Student: The target is Escherichia coli protein ElaA: MIEWQDLHHSELSVSQLYALLQLRCAVFVVEQNCPYQDIDGDDLTGDNRHILGWKNDELVAYARILKSDDDLEPVVIGRVIVSEALRGEKVGQQLMSKTLETCTHHWPDKPVYLGAQAHLQNFYQSFGFIPVTEVYEEDGIPHIGMAREVIQA

The starting minibinder is: VAEVPITADDRDLEILVRVFAFAARLIRERGISARTALFYLYQAVGEDNSRLGRRVKRAFRSVPPSERDYVAFVLRDRRGRERLRVEFRLGQ

A model of the two together, with the target as the first chain:
Amino acid sequence: MIEWQDLHHSELSVSQLYALLQLRCAVFVVEQNCPYQDIDGDDLTGDNRHILGWKNDELVAYARILKSDDDLEPVVIGRVIVSEALRGEKVGQQLMSKTLETCTHHWPDKPVYLGAQAHLQNFYQSFGFIPVTEVYEEDGIPHIGMAREVIQA
Amino acid sequence: VAEVPITADDRDLEILVRVFAFAARLIRERGISARTALFYLYQAVGEDNSRLGRRVKRAFRSVPPSERDYVAFVLRDRRGRERLRVEFRLGQ
Repeated sequence: MIEWQDLHHSELSVSQLYALLQLRCAVFVVEQNCPYQDIDGDDLTGDNRHILGWKNDELVAYARILKSDDDLEPVVIGRVIVSEALRGEKVGQQLMSKTLETCTHHWPDKPVYLGAQAHLQNFYQSFGFIPVTEVYEEDGIPHIGMAREVIQA
Repeated sequence: VAEVPITADDRDLEILVRVFAFAARLIRERGISARTALFYLYQAVGEDNSRLGRRVKRAFRSVPPSERDYVAFVLRDRRGRERLRVEFRLGQ
């Protein structure tokens, strides 16, 4: 069973911050063999939030939520990770559900955007995201911008 | 309306034409605001360290802030021929 946390960046302990950065480094820099500056300055500012998924005291799933000061811009989900050992076990579905619940709770009137790897388009479409860009290349990997518009209750 | 000209070689121009045309369709067909469509456009052309995205942002920033409420991006080839014009009404 995955234990989920939804944390404002100011609620992160030092240990939680270290764990999420370690996971991001392992996945985006080492596993994907793409040397870029993953720690980009957006982790500890504004109203940004972090979704952490724990199994047996190990961080196994993660997503970052960015909310810019510009009220006209969408909420942005990024850094979506499910640990390699758990891929294919519906953990990605749980992560996205928790992440979207947070977005809806805090910003019910804002669309939600993410840049998806193109091969994951169908997965995100199952959560109501639609393509809002053409396919583009980022770090040699095809991506497609996707957004979930506001749903009237 | 303030014009934002962008001149590009054939390769870059094909990318820009597709991306800007898609943004125009989002505004027209989905009713997405021009500001939101421009945000999505920046993602598709690479907003951070991408050469092409940086050129688009720099061209937009060349417009005085007082004139940014209504802009037209004008995409031209290297001979100056206009390939696409897209207007964004960014003010409220």

All structures and binding effects here come from computation rather than measurement.

Would one expect the F22Q, Q92Y variant to bind less well than the start?

Tutor: Yes, its predicted binding is weaker. Binder position 22 is in helix 1 and 92 in a loop. Neither design is placed reliably on the target, so contacts cannot explain the loss. The start remains the parent, the best design so far.

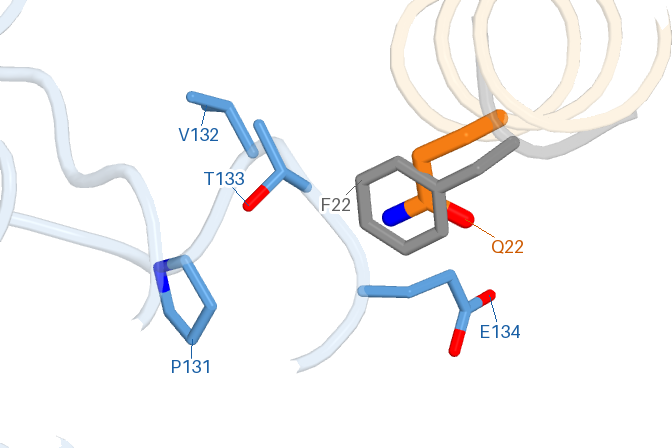
F22Q beside target P131, V132, T133 and E134, with the old side chain gray, the new orange and target residues blue. Throughout, dashed lines are the polar contacts of just the one model drawn; a bond that most other predictions lack is treated as absent in the text.

Student: Up, down or flat after R18S and Q43A?

Tutor: Down, by prediction, so both are dropped. They shorten side chains in helices 1 and 2, but the docking remains too uncertain to interpret.

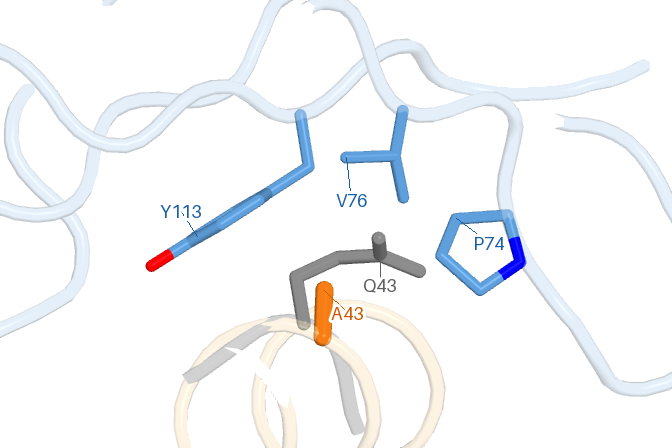
Q43A near target P74, V76 and Y113, with the old binder superimposed on the new pose.

Student: Could I32V with F39A cost some grip?

Tutor: No, the predicted grip stays about the same. Trimming these loop and helix 2 residues yields no trustworthy placement, and the parent stands.

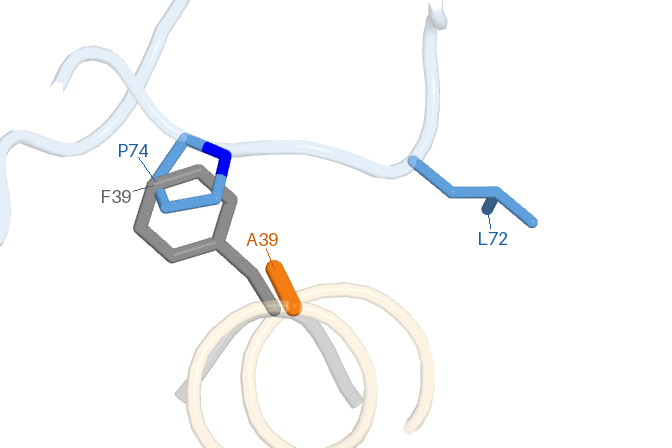
F39A near target L72 and P74, with the old binder superimposed on the new pose.

Student: Should F22V with F39G count as a gain of binding?

Tutor: Yes, a large predicted gain, making this the parent. The binder now settles with V22 against target T133 and E134, and G39 grazing target loop residues L72, E73 and P74. Lacking a side chain, glycine may let helix 2 approach closely, though this step isolates neither substitution.

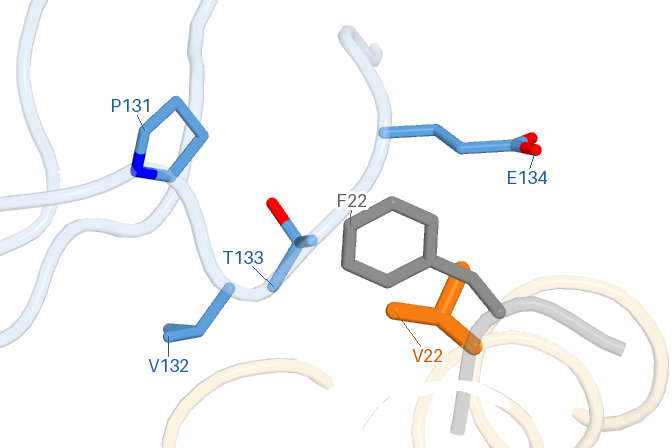
F22V beside target P131, V132, T133 and E134.

Student: Is the V22Q, G46R variant expected to bind less well than the parent?

Tutor: No, comparable binding is expected. Q22 rests on target V132 and T133, and R46 in helix 2 adds a salt bridge to target E73. Binder Q43 loses its hydrogen bond to that glutamate, perhaps offsetting the addition. Neither substitution is kept.

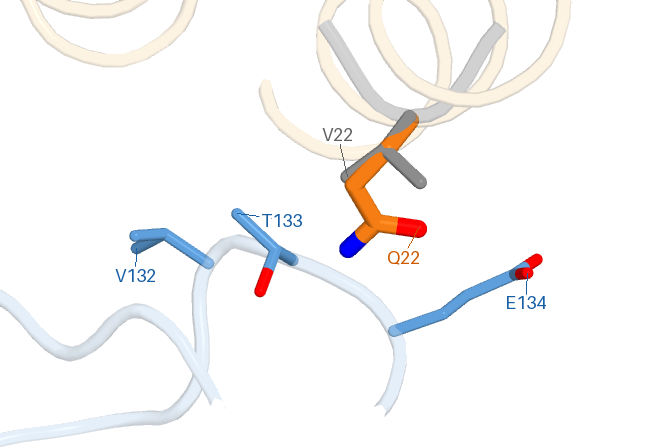
V22Q beside target V132, T133 and E134.

Student: Which way does binding go with T36R and Q43V?

Tutor: Up, in the model, and both carry forward. In helix 2, T36 only brushes target P111, whereas R36 lies against it and pairs with the negative charge of target E149. V43 gives up the hydrogen bond but keeps contact with target P74, V76 and Y113, a largely hydrophobic patch that plausibly suits valine.

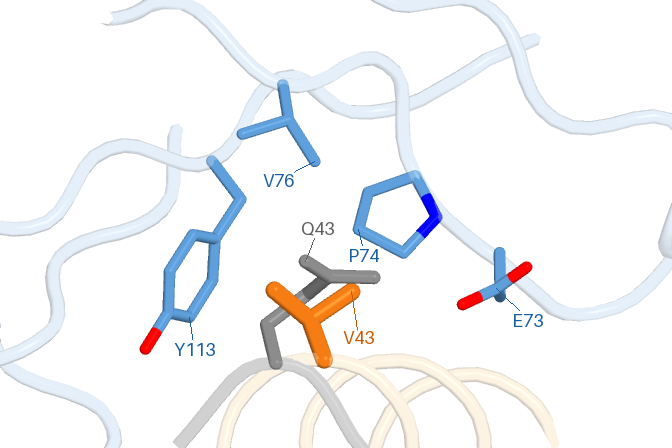
Q43V among target E73, P74, V76 and Y113.

Student: Might R35Y and Y40L loosen the hold?

Tutor: No, the computed hold is similar, although the binder sits differently. Y35 extends beyond arginine's partner, target L72, and hydrogen-bonds to the target backbone at V75 and P111. L40 loses tyrosine's hydrogen bond to target E149. These changes may cancel, and the parent stays.

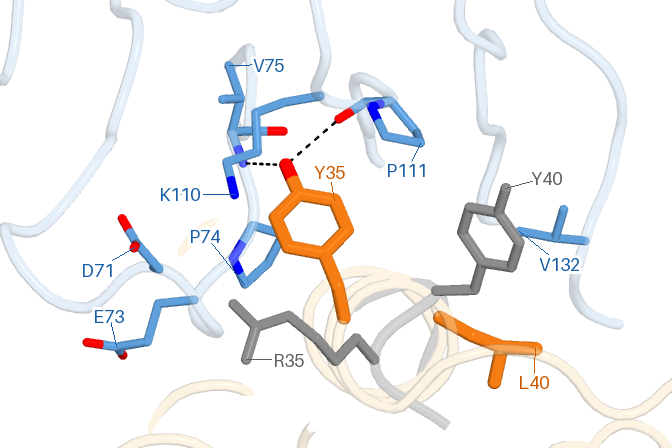
R35Y and Y40L near target E73, V75, P111 and V132, with the old binder superimposed on the new pose.

Student: Is R18S with D48Q a gain-of-binding variant?

Tutor: Yes, it gains predicted binding and becomes the parent. S18 gives up arginine's salt bridge to target E134, while Q48 in helix 2 meets target Y136, where aspartate has no lasting contact. Removing a negative charge near an acidic surface may help, but the credit belongs to the pair.

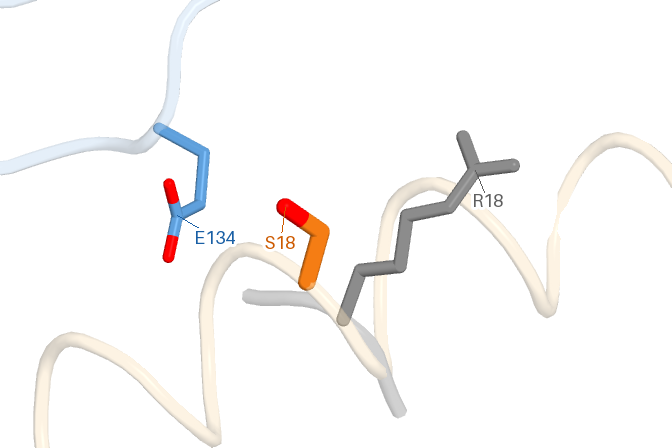
R18S beside target E134.

Student: Would you expect V43W with Q48V to bind less well?

Tutor: Yes, its predicted binding is far weaker, so the parent stays. W43 still meets the hydrophobic patch and V48 still touches target Y136, but binder R25 loses its salt bridge to target E134, and binder L38 leaves target L72. Tryptophan's bulk may disturb the fit, though V48 could contribute.

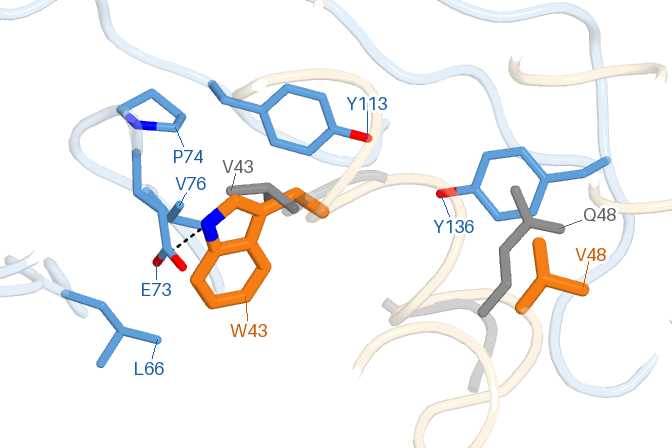
V43W and Q48V among target E73, P74, V76, Y113 and Y136.

Student: Up, down or flat for V1M with R36T?

Tutor: Flat, as modelled, and neither is kept. Binder position 1, in a loop, has no stable target contact either way. T36 forfeits the salt bridge to target E149, suggesting that this bridge is dispensable and that Q43V matters more in the earlier pair.

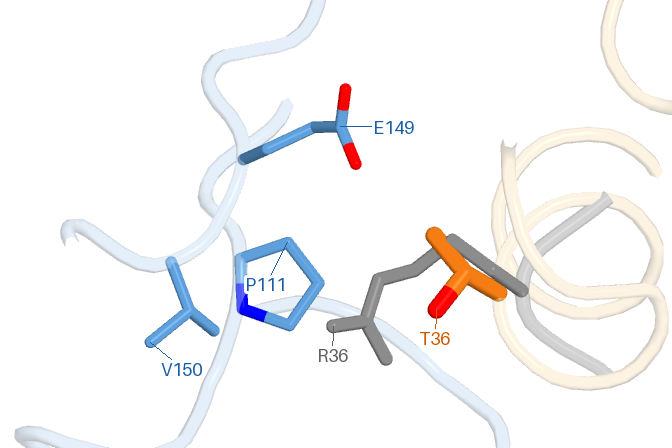
R36T beside target P111, E149 and V150.

Student: Could R30E and I32N weaken the grip?

Tutor: Yes, the predicted grip loosens slightly, so both are dropped. E30 in helix 1 loses arginine's faint contact with target I130, while N32, like isoleucine, skims target E149. These contacts explain little, though the added negative charge may be unfavorable.

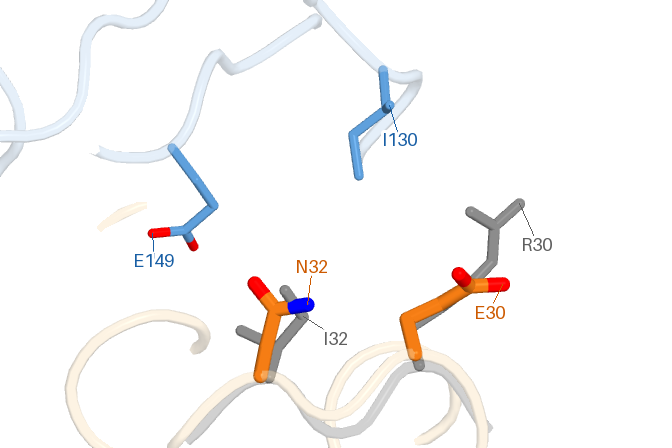
R30E and I32N near target I130 and E149.

Student: Do V22F, V43A and K57R together amount to a gain?

Tutor: No, the prediction is neutral, and the parent stands. F22 touches the same target residues as valine, and R57 in helix 3 retains lysine's salt bridge to target E73. A43 keeps target P74 and Y113 but loses E73 and V76. Since F22 is tolerated here, F39G probably drives the earlier large gain.

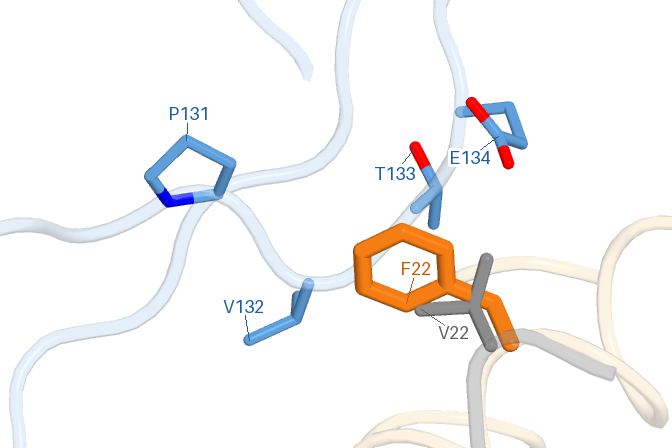
V22F beside target P131, V132, T133 and E134.

Student: Is poorer binding expected with R35L, G39K and Q48T?

Tutor: Yes, the predicted binding is far poorer, and none is kept. The parent's R35 and Q48 touch target L72 and Y136 respectively, but this variant has no dependable placement. Lysine may crowd the target loop that G39 lies beside, although all three substitutions are suspects.

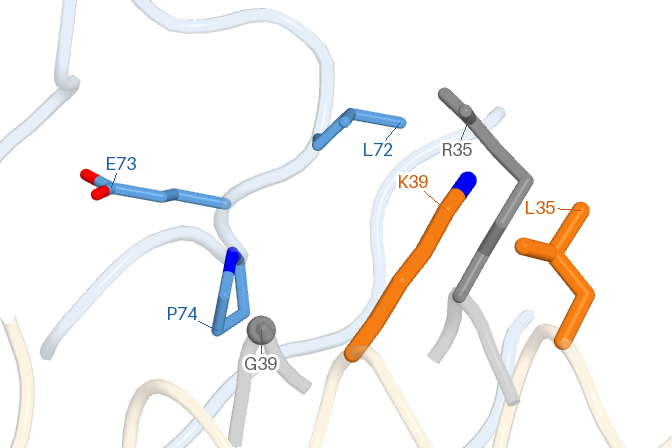
G39K and R35L near target L72, E73 and P74.

Student: Does binding rise, fall or hold after E47G and Q48F?

Tutor: It is predicted to fall, so the parent stays. F48 keeps contact with target Y136, but G47 loses glutamate's contact with target Y113, and binder A44 also leaves that ring. Glycine here may both remove useful packing and make helix 2 less stable.

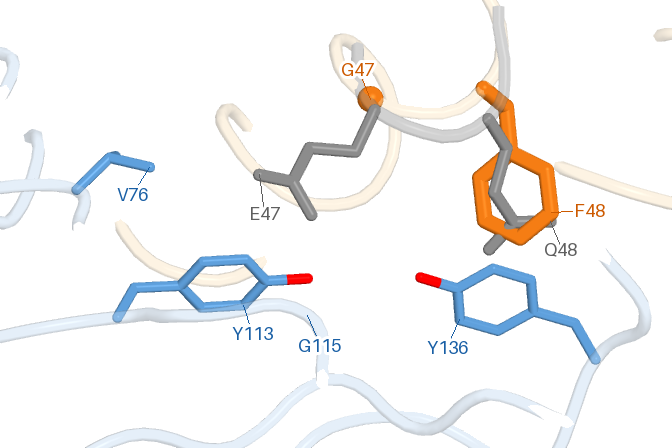
E47G and Q48F near target V76, Y113, G115 and Y136.

Student: Could L26S with I32N cost the binder some hold?

Tutor: Yes, the modelled hold loosens, and both are dropped. L26 in helix 1 covers target V132, which small, polar serine no longer reaches. Binder position 32 loses only a glancing contact with target E149, so the missing hydrophobic packing is the likelier cause.

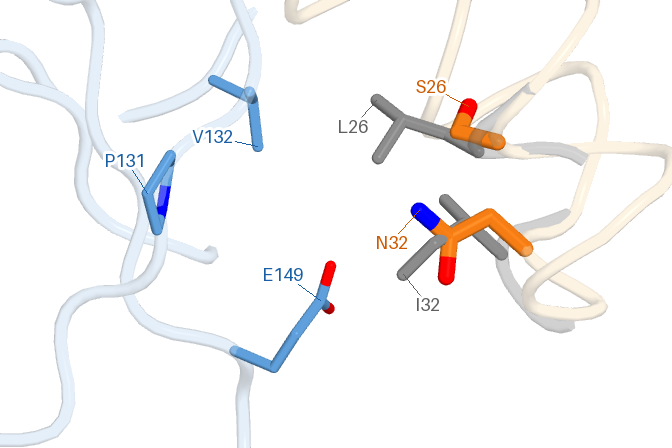
L26S and I32N near target P131, V132 and E149.

Student: Should V22F, G46R and S50R be considered a gain?

Tutor: Yes, a slight predicted gain, and all three are kept. F22 adds target P131 to valine's contacts. The arginines replace residues with no steady partner: R46 forms a salt bridge with target E73, and R50 in helix 3 with target D40 and D42. V22F and G46R each appear in neutral steps, which hints at S50R without isolating it.

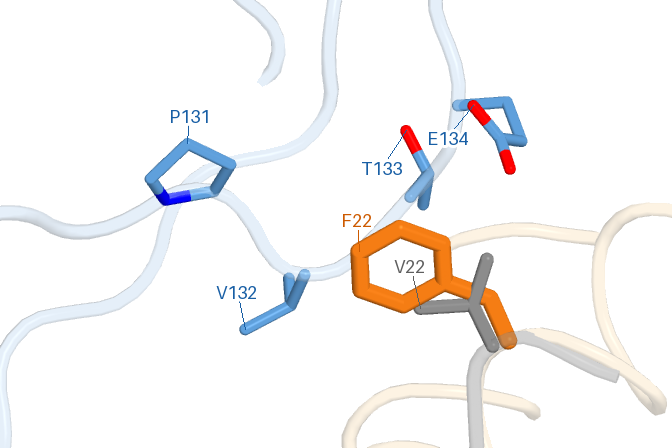
V22F against target P131, V132, T133 and E134.

Student: Which design ranks highest overall?

Tutor: This one, predicted to bind far better than the start: VAEVPITADDRDLEILVSVFAFAARLIRERGISARRALGYLYVAVREQNRRLGRRVKRAFRSVPPSERDYVAFVLRDRRGRERLRVEFRLGQ

It carries R18S, T36R, F39G, Q43V, G46R, D48Q and S50R.

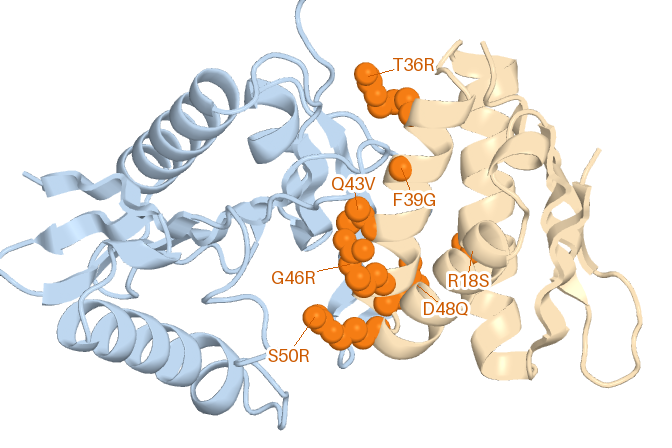
The final complex, with the target pale blue, the binder pale orange and side chains that differ from the start as orange spheres.

Student: What does this target want from a binder?

Tutor: The predictions favor a closely fitting helix 2, with glycine at 39 beside the target's L72 to P74 loop and a compact hydrophobic residue at 43 against target P74, V76 and Y113. Binder Y40 hydrogen-bonds to target E149, while binder E47 and Q48 rest on target Y113 and Y136. Helix 1 suits leucine at 26 over target V132, and tolerates several side chains at 22.

Around this core, positive binder residues at 25, 36, 46, 50, 57 and 61 meet target acids, though individual salt bridges seem to add little. The predictions argue against bulk at 39 or 43 and against stripping the side chains at 26 or 47, each an inference from combined substitutions.